# Fitting a nanobody to a HicA family toxin

A protein surface that mixes hydrocarbon with charged and polar groups poses an awkward problem. Burying the hydrocarbon is favorable, but any polar group buried with it loses its water and needs a new partner. The target here, a type II toxin-antitoxin system HicA family toxin from Sphingobacterium, offered such a surface across its helices and loops. All structures and effects on binding described below were computed, not measured.

Target sequence: MISFTQYNLDKIESLFNDLGYKVRYEKGNFKTGACVIQNSKVIVVNRFSNLEIKILSLIQLLKDFDLEKGQLDEKQHIFFKSLIKITV

Starting nanobody: QVQLVESGGGLVQAGGSLRLSCAASGSVSSNNRTGWYRQAPGKQRELVATITSDGDTNYADSVKGRFTISRDNAKNTVYLQMNSLKPEDTAVYYCRHLQFENGDITEYWGQGTQVTVSS

In silico complex, binder last:
């Protein structure tokens, strides 16, 4: 289980950065959550969602990722595996 | 859409017990996270307890050992059993329900129910 803290949000953001994605926090006309702009490798997160929603939304996006061998170092790979087990 | 109906609040003497209920209706997803938050006058809303559809629970330190969250999936209802109540537990208690909808996580809130613990 993950704590819904700024520290853990930063760790998840770092994981996305290692996957080649930028994470942006935007106000907008979308529901609470996050989406992927695939052509730009950008993850957009609703700025006004609380930490729990931000973290859960990012975890949900990670579940759709197909990792290539060696894409993540060992520590980040373990973290990724721990995250994708989490349900809402 | 999901609607939440809270019940079970009221006035109770210190040391007493109350049981809150949060019944969810509408398009309730089987994969959800439901819980209770509370807000006392002049304070920010704080987490009390959460339970996932898989039964994983989490409690604020201030209520551990005294409060128990549970669920009945057949009734789409989440309960908060509050024992050994203290005056500092006095607050409006809100049910909050998260579920996955249309590729996103959607948050629903109840109207709140008042809990007042007298000394």
């Amino acid at each position: 289980m993950i704590s819904f803290t700024q520290y853990n949000l930063d760790k998840i953001e770092s994981l996305f950065n290692d996957l080649g994605y930028k994470v942006r926090y935007e106000k907008g006309n979308f529901k609470t959550g996050a989406c992927v702009i695939q052509n730009s490798k950008v993850i957009v997160v609703n700025r006004f969602s609380n930490l729990e929603i931000k973290i859960l939304s990012l975890i949900q996006l990670l579940k759709d990722f197909d990792l290539e061998k060696g894409q993540l170092d060992e520590k980040q790979h373990i973290f990724f595996k721990s995250l994708i087990k989490i349900t809402v | 859409q999901v609607q939440l109906v809270e019940s079970g609040g009221g006035l109770v003497q210190a040391g007493g017990s109350l049981r809150l209920s949060c019944a969810a209706s509408g398009s309730v997803s089987s994969n959800n996270r439901t819980g209770w938050y509370r807000q006392a006058p002049g304070k920010q809303r704080e987490l009390v307890a959460t339970i996932t559809s898989d039964g994983d629970t989490n409690y604020a330190d201030s209520v551990k050992g005294r409060f128990t969250i549970s669920r009945d999936n057949a009734k789409n209802t989440v309960y908060l059993q509050m024992n050994s109540l203290k005056p500092e537990d006095t607050a409006v208690y809100y049910c909050r329900h998260l579920q996955f909808e249309n590729g996103d996580i959607t948050e629903y809130w109840g109207q709140g129910t008042q809990v007042t613990v007298s000394s």

Residues are numbered sequentially along each chain, without an antibody numbering scheme. Every mutation was in the binder, and each variant was built from and compared with the best design so far.

## CDR3 and CDR1 at the target's helices and C-terminus

Leucine in place of Phe100, in CDR3, was predicted to strengthen binding. The starting design had no reliable pose, whereas this variant docked with Leu100 against target Gln60. A smaller, branched side chain may have fitted where a rigid ring could not. Leu100 was carried forward.

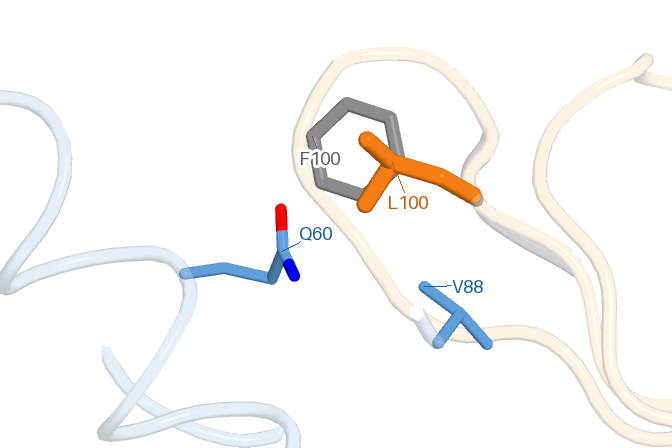
Leucine in place of Phe100 near target Gln60 and Val88, with the old side chain gray, the new one orange and target residues blue. Each close-up shows one of several predicted models, with close polar atoms joined by dashes; some don't hold up in repeat predictions, and the text doesn't count them.

Tyrosine in place of Arg33, in CDR1, was predicted to weaken binding greatly, and no dependable pose remained. The arginine had lain against target Phe4, Leu56 and Val88, formed a salt bridge with Glu52 and hydrogen-bonded to the backbone of Thr87. Tyrosine probably could not replace that combination of flexible stem and charged tip.

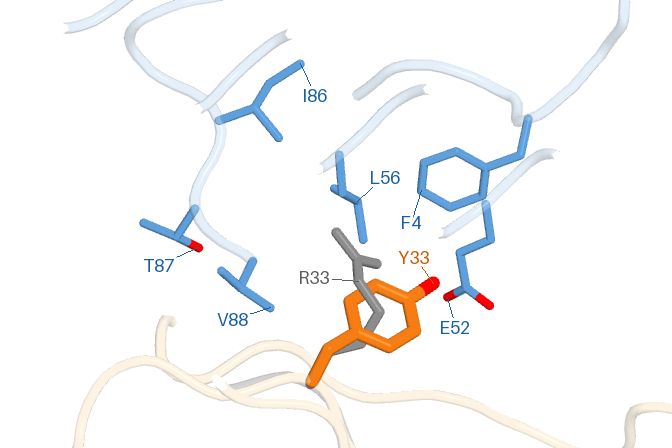
Tyrosine in place of Arg33, overlaid on the earlier pose near target Phe4, Glu52, Leu56, Thr87 and Val88.

## CDR2 and the surrounding loop contacts

With leucine in place of Asn58 and glutamine in place of Asp104, binding was predicted to strengthen. In CDR2, Leu58 reached target Phe4, a natural hydrophobic partner, where asparagine had made no lasting contact. Gln104 only grazed target Thr32 and Ala34, whereas aspartate had rested on Lys31 and Thr32, and binder Asn31 lost a hydrogen bond to the target's Val88 backbone. The new packing plausibly outweighed these losses, and both mutations were kept.

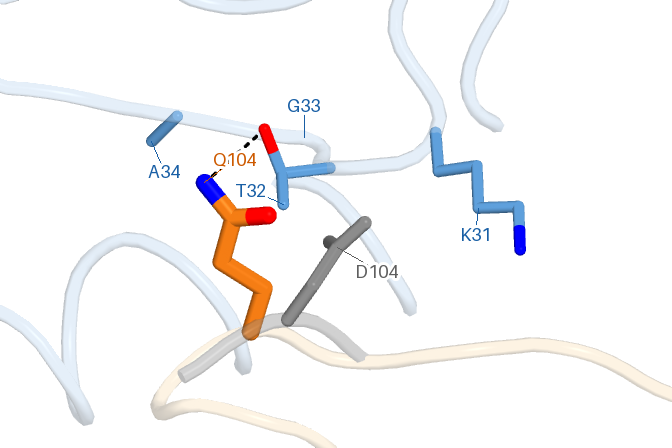
Glutamine in place of Asp104 beside target Lys31, Thr32 and Ala34.

Asparagine in place of Arg33, with phenylalanine in place of Asp54, was predicted to weaken binding sharply and left the pose uncertain. Asp54 had only brushed target Thr87, so the likelier cause was losing arginine's reach and charge, though the pair was not separated.

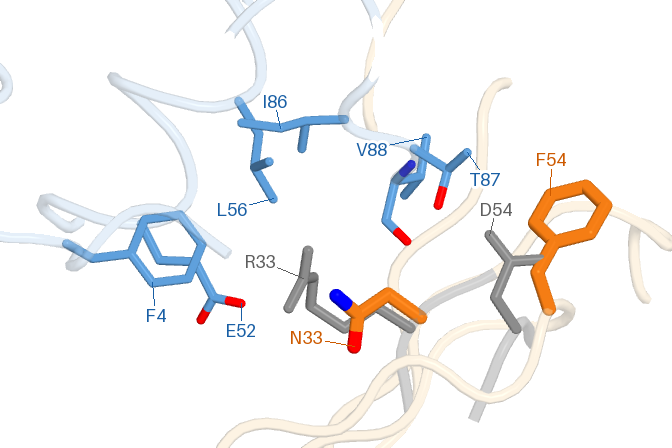
Asparagine in place of Arg33 and phenylalanine in place of Asp54, with target Phe4, Glu52, Leu56, Thr87 and Val88.

Serine in place of Gln104 and histidine in place of Ile105 were together predicted to weaken binding severely, with no settled pose. Gln104 had made little contact, but Ile105 had sat on target Leu56, Ser57 and Gln60. A polar ring may have suited that helical surface poorly.

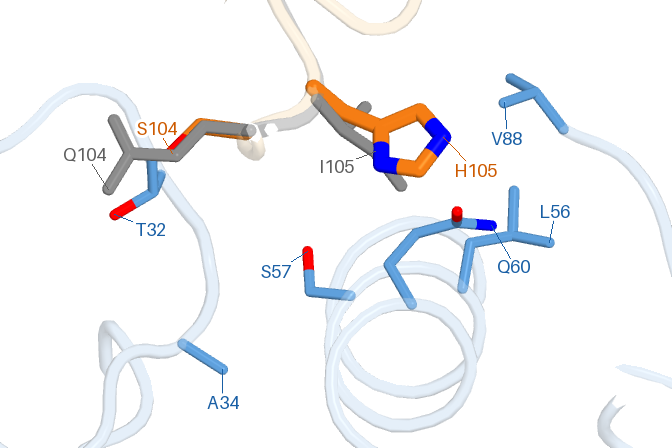
Serine in place of Gln104 and histidine in place of Ile105, overlaid on the earlier pose near target Thr32, Leu56, Ser57 and Gln60.

## The rim of the interface

A variant with isoleucine in place of Asn31 and valine in place of Glu101 was predicted to weaken binding. Asn31 had rested on target Val88, but isoleucine found no steady partner, and neither residue at 101 had one. Binder Ile105 also slipped off target Gln60, so the added hydrocarbon came with less packing.

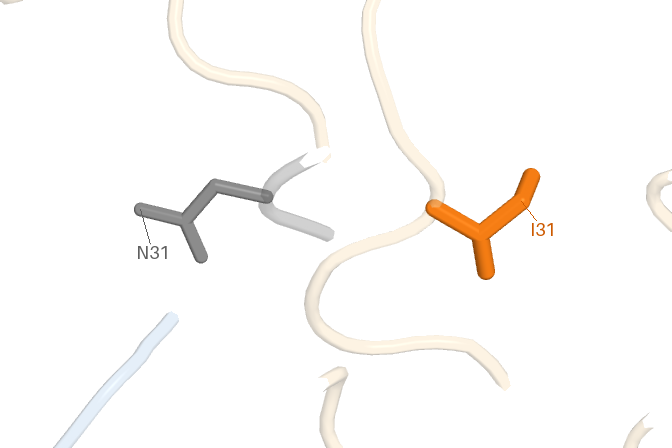
Isoleucine in place of Asn31, with the old binder overlaid on the new pose and no target residue close enough to draw.

Methionine in place of Thr34, with lysine in place of Gly103, was predicted to strengthen binding. Neither position held a steady target contact before or after, so direct contacts did not explain the gain. Elsewhere, framework Tyr37 gained a hydrogen bond to target Asn50, while binder Arg33 lost one to the target's Val88 backbone. Both mutations were retained.

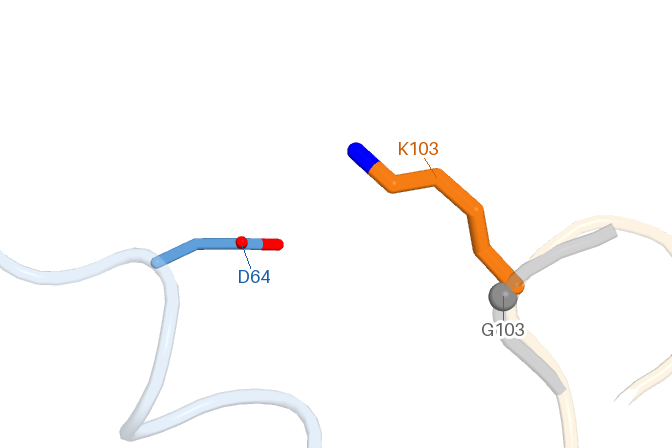
Lysine in place of Gly103, shown with target Asp64.

## The hydrophobic patches and the Lys31 loop

Valine in place of Leu58, serine in place of Leu100 and valine in place of Ile105 were jointly predicted to weaken binding. Val58 fell short of target Phe4, Ser100 traded packing on Gln60 and Val88 for a hydrogen bond to Gln60, and Val105 lay on Leu56 and Ser57 but lost Gln60 and Val88. Binder Arg33 rearranged, regaining target Phe4 and Glu52 while losing Leu56 and Thr87. The shorter side chains probably buried too little surface.

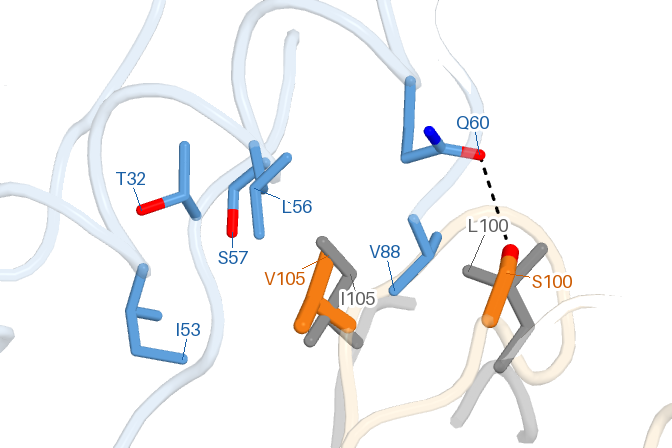
Serine in place of Leu100 and valine in place of Ile105, near target Leu56, Ser57, Gln60 and Val88.

The combination of asparagine in place of Leu58, leucine in place of Gln104 and aspartate in place of Thr106 was predicted to weaken binding. Position 58 lost target Phe4, and position 104 exchanged its hydrogen bond and packing with Thr32 for contact with Lys31. Salt bridges formed from Asp106 to target Lys31 and from binder Lys103 to target Asp64, but apparently did not make up for the losses.

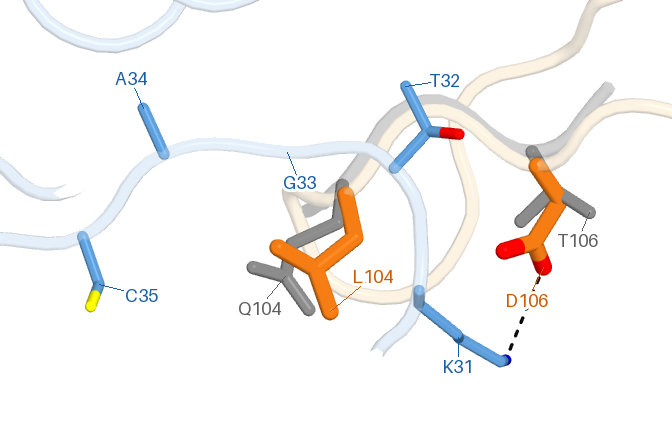
Leucine in place of Gln104 and aspartate in place of Thr106, beside target Lys31 and Thr32.

Tyrosine in place of Arg33, aspartate in place of Leu58 and glycine in place of Lys103 were predicted to weaken binding greatly, leaving no credible pose. Tyrosine at 33 had already been damaging alone, and a carboxylate was presumably a poor substitute for leucine against target Phe4.

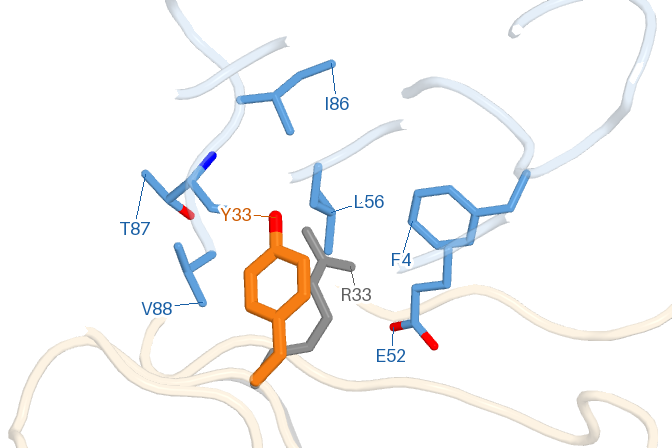
Tyrosine in place of Arg33, overlaid on the earlier pose among target Phe4, Glu52, Leu56, Thr87 and Val88.

With isoleucine in place of Asp54, aspartate in place of Thr106 and methionine in place of Glu107, binding was predicted to weaken. Position 54 still skimmed target Thr87, position 107 still lay on Ile53, and Asp106 just reached Lys31 without a salt bridge. Little was gained to offset the lost contacts of binder Tyr37 with target Asn50 and binder Gln104 with target Thr32.

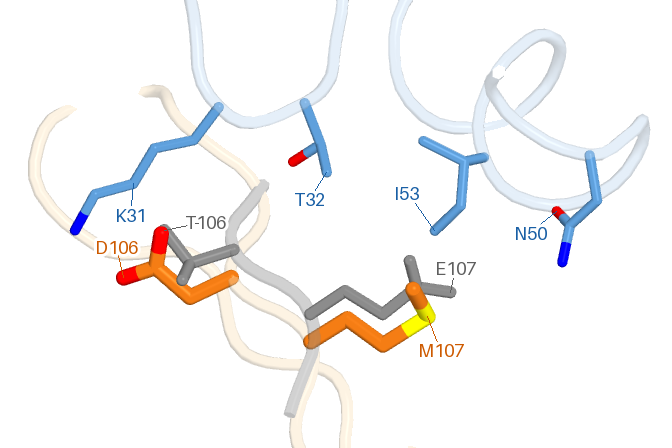
Aspartate in place of Thr106 and methionine in place of Glu107, near target Lys31 and Ile53.

Valine in place of Glu101, aspartate in place of Thr106 and alanine in place of Glu107 were predicted to strengthen binding. Val101 stayed clear of the target and Ala107 made only slight contact with Ile53, but Asp106 paired with target Lys31 and binder Lys103 with target Asp64. Here the salt bridges came with Leu58 still present, which may explain the benefit. All three mutations were carried forward.

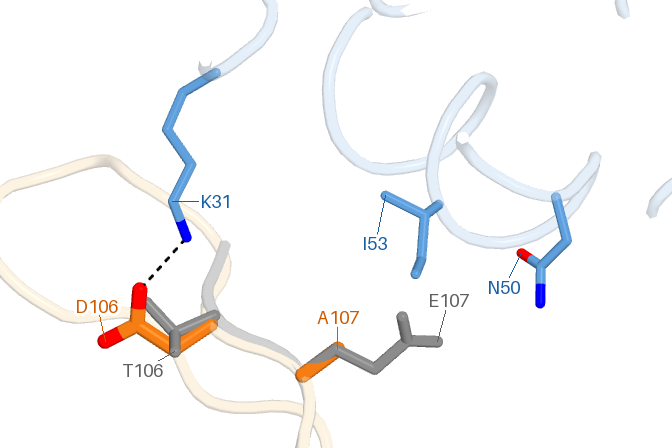
Aspartate in place of Thr106 and alanine in place of Glu107, near target Lys31 and Ile53.

Asparagine in place of Leu58, glycine in place of Lys103 and glutamate in place of Ala107 restored three starting residues and were predicted to weaken binding markedly. Packing on target Met1 and Phe4 disappeared, as did the salt bridge to Asp64. Renewed contact between Glu107 and target Ile53 seemed poor compensation for losing a hold at two separate places.

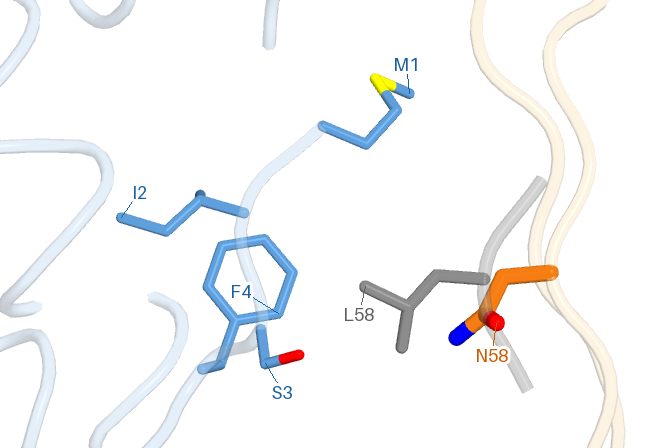
Asparagine in place of Leu58 beside target Met1 and Phe4.

A variant with asparagine in place of Leu58, threonine in place of Leu100 and tryptophan in place of Ile105 was predicted to weaken binding drastically, and its pose was unresolved. The old side chains had covered target Met1, Phe4, Leu56, Gln60 and Val88. Two replacements were more polar and the third much bulkier, so any of them could have spoiled the fit.

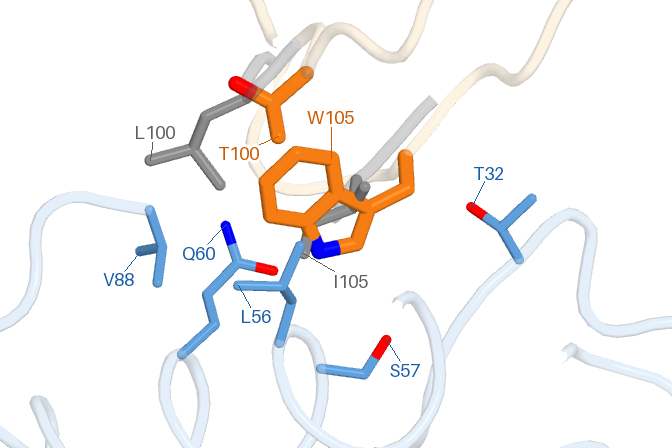
Threonine in place of Leu100 and tryptophan in place of Ile105, with target Leu56, Gln60 and Val88.

Valine in place of Leu98, with phenylalanine in place of Leu100, was predicted to weaken binding greatly and gave no reliable pose. Leu98 had lain against target Glu52 and Ile53, which valine may have been too short to reach. Phenylalanine at 100 had also accompanied the starting design's uncertain pose, suggesting that hydrophobicity needed the proper shape.

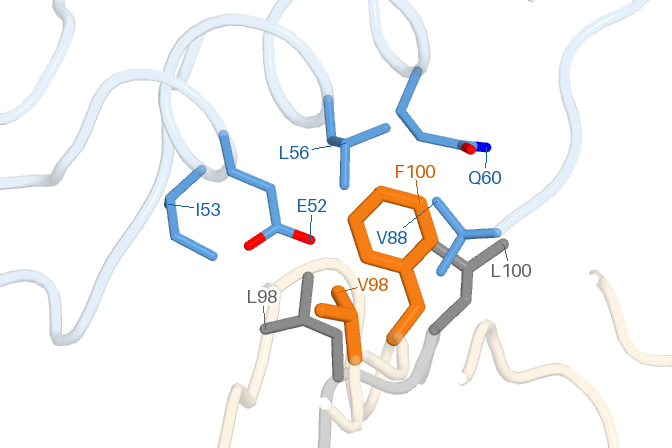
Valine in place of Leu98 and phenylalanine in place of Leu100, near target Glu52, Ile53, Gln60 and Val88.

## Around target Glu52 and the helix edge

Methionine in place of Asn31, aspartate in place of Thr50 and leucine in place of Thr57 were predicted to weaken binding substantially. Positions 31 and 57 kept only glancing contacts with target Val88 and Met1. Asp50, however, put a negative charge close to target Glu52, making repulsion the most plausible cause.

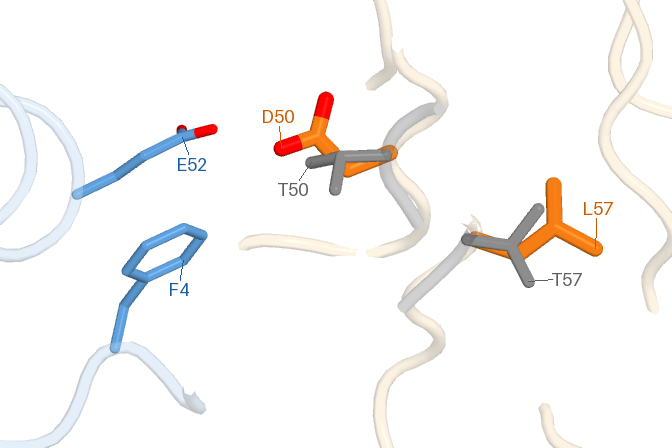
Aspartate in place of Thr50 and leucine in place of Thr57, with target Phe4 and Glu52.

With valine in place of Thr50, tyrosine in place of Asp56 and methionine in place of Leu100, binding was predicted to weaken sharply, and no clear pose emerged. Thr50 had grazed target Phe4 and Glu52, Asp56 had rested on Met1, and Leu100 on Gln60 and Val88. The contacts did not reveal which mutation was responsible.

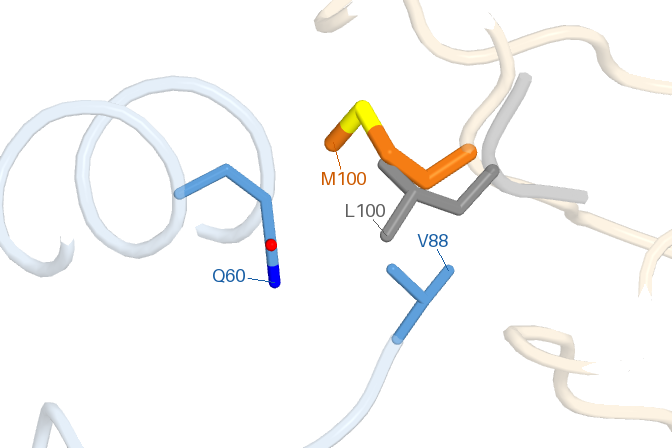
Methionine in place of Leu100 near target Gln60 and Val88.

Isoleucine in place of Val28, valine in place of Asn31 and tyrosine in place of Arg96 were predicted to strengthen binding. Position 28 remained out of contact, and position 31 still only brushed target Val88. Tyr96 replaced a salt bridge to target Glu52 with a hydrogen bond and packing, while binder Arg33 regained its bridge to Glu52 and framework Leu47 met target Phe4. One arginine and a neutral donor may have served this carboxylate better than two competing arginines. All three mutations were kept.

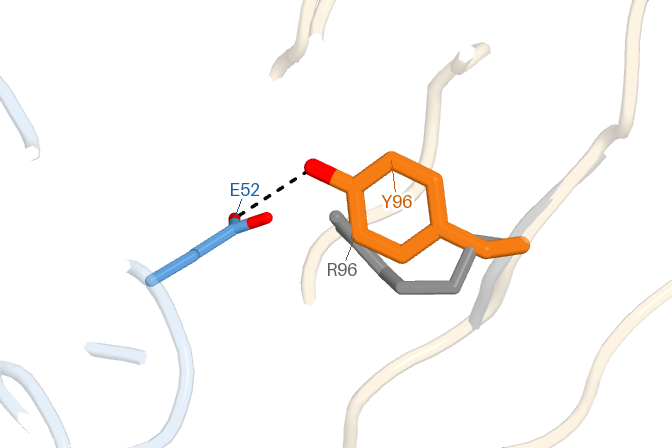
Tyrosine in place of Arg96 beside target Glu52.

Proline in place of Asn32, valine in place of Leu100 and arginine in place of Lys103 were predicted to weaken binding. Pro32 made only light contact, Val100 still met target Gln60 and Val88, and Arg103 kept the bridge to Asp64. Despite new CDR2 contacts with target Thr87, binder Arg33 lost target Phe4 and Glu52, and binder Leu98 lost Glu52, suggesting an indirect cost.

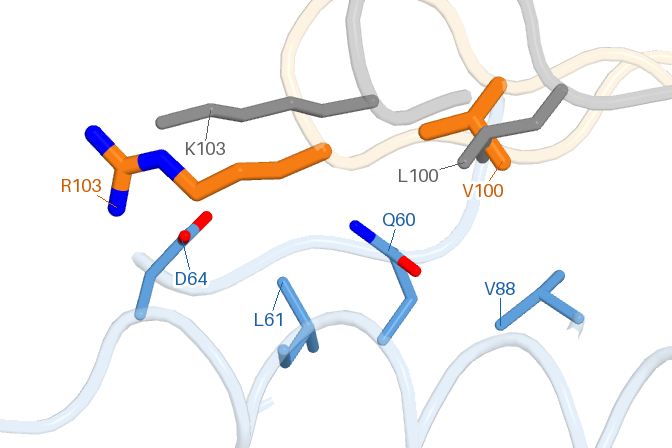
Valine in place of Leu100 and arginine in place of Lys103, near target Gln60, Asp64 and Val88.

## What the site asks of a binder

The best design overall was the one that introduced Ile28, Val31 and Tyr96. It had a confidently modelled interface and was predicted to bind far more strongly than the start.

Its sequence: QVQLVESGGGLVQAGGSLRLSCAASGSISSVNRMGWYRQAPGKQRELVATITSDGDTLYADSVKGRFTISRDNAKNTVYLQMNSLKPEDTAVYYCYHLQLVNKQIDAYWGQGTQVTVSS

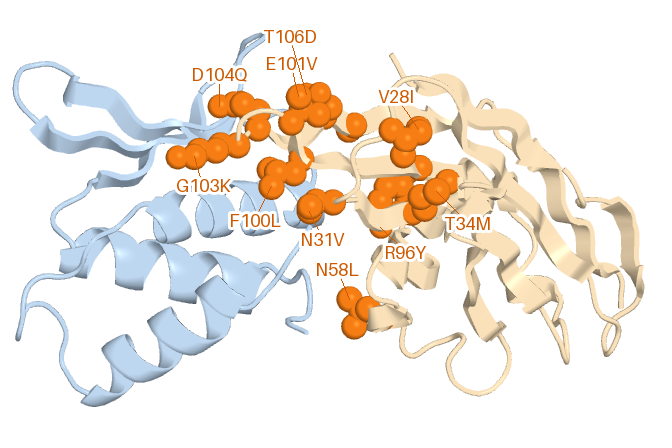
The whole final complex, with the target pale blue, the binder pale orange and side chains that differ from the start as orange spheres.

The predictions favored arginine at binder position 33, spanning target Phe4, Leu56 and Val88 while bonding to Glu52 and the Thr87 backbone. Around it they favored medium-sized aliphatic side chains: Leu58 on target Met1 and Phe4, Leu98 on Glu52 and Ile53, Leu100 on Gln60 and Val88, and Ile105 on Leu56, Ser57 and Val88. Binder Tyr37 and Tyr96 supplied hydrogen bonds to target Glu52, and binder Lys103 and Asp106 supplied complementary charges for target Asp64 and Lys31.

They disfavored replacing binder Arg33, putting an acid near target Glu52, and shortening the aliphatic side chains or swapping them for polar groups or rings. Most of these lessons came from combined mutations, so the evidence was most direct for arginine over tyrosine at 33 and leucine over phenylalanine at 100.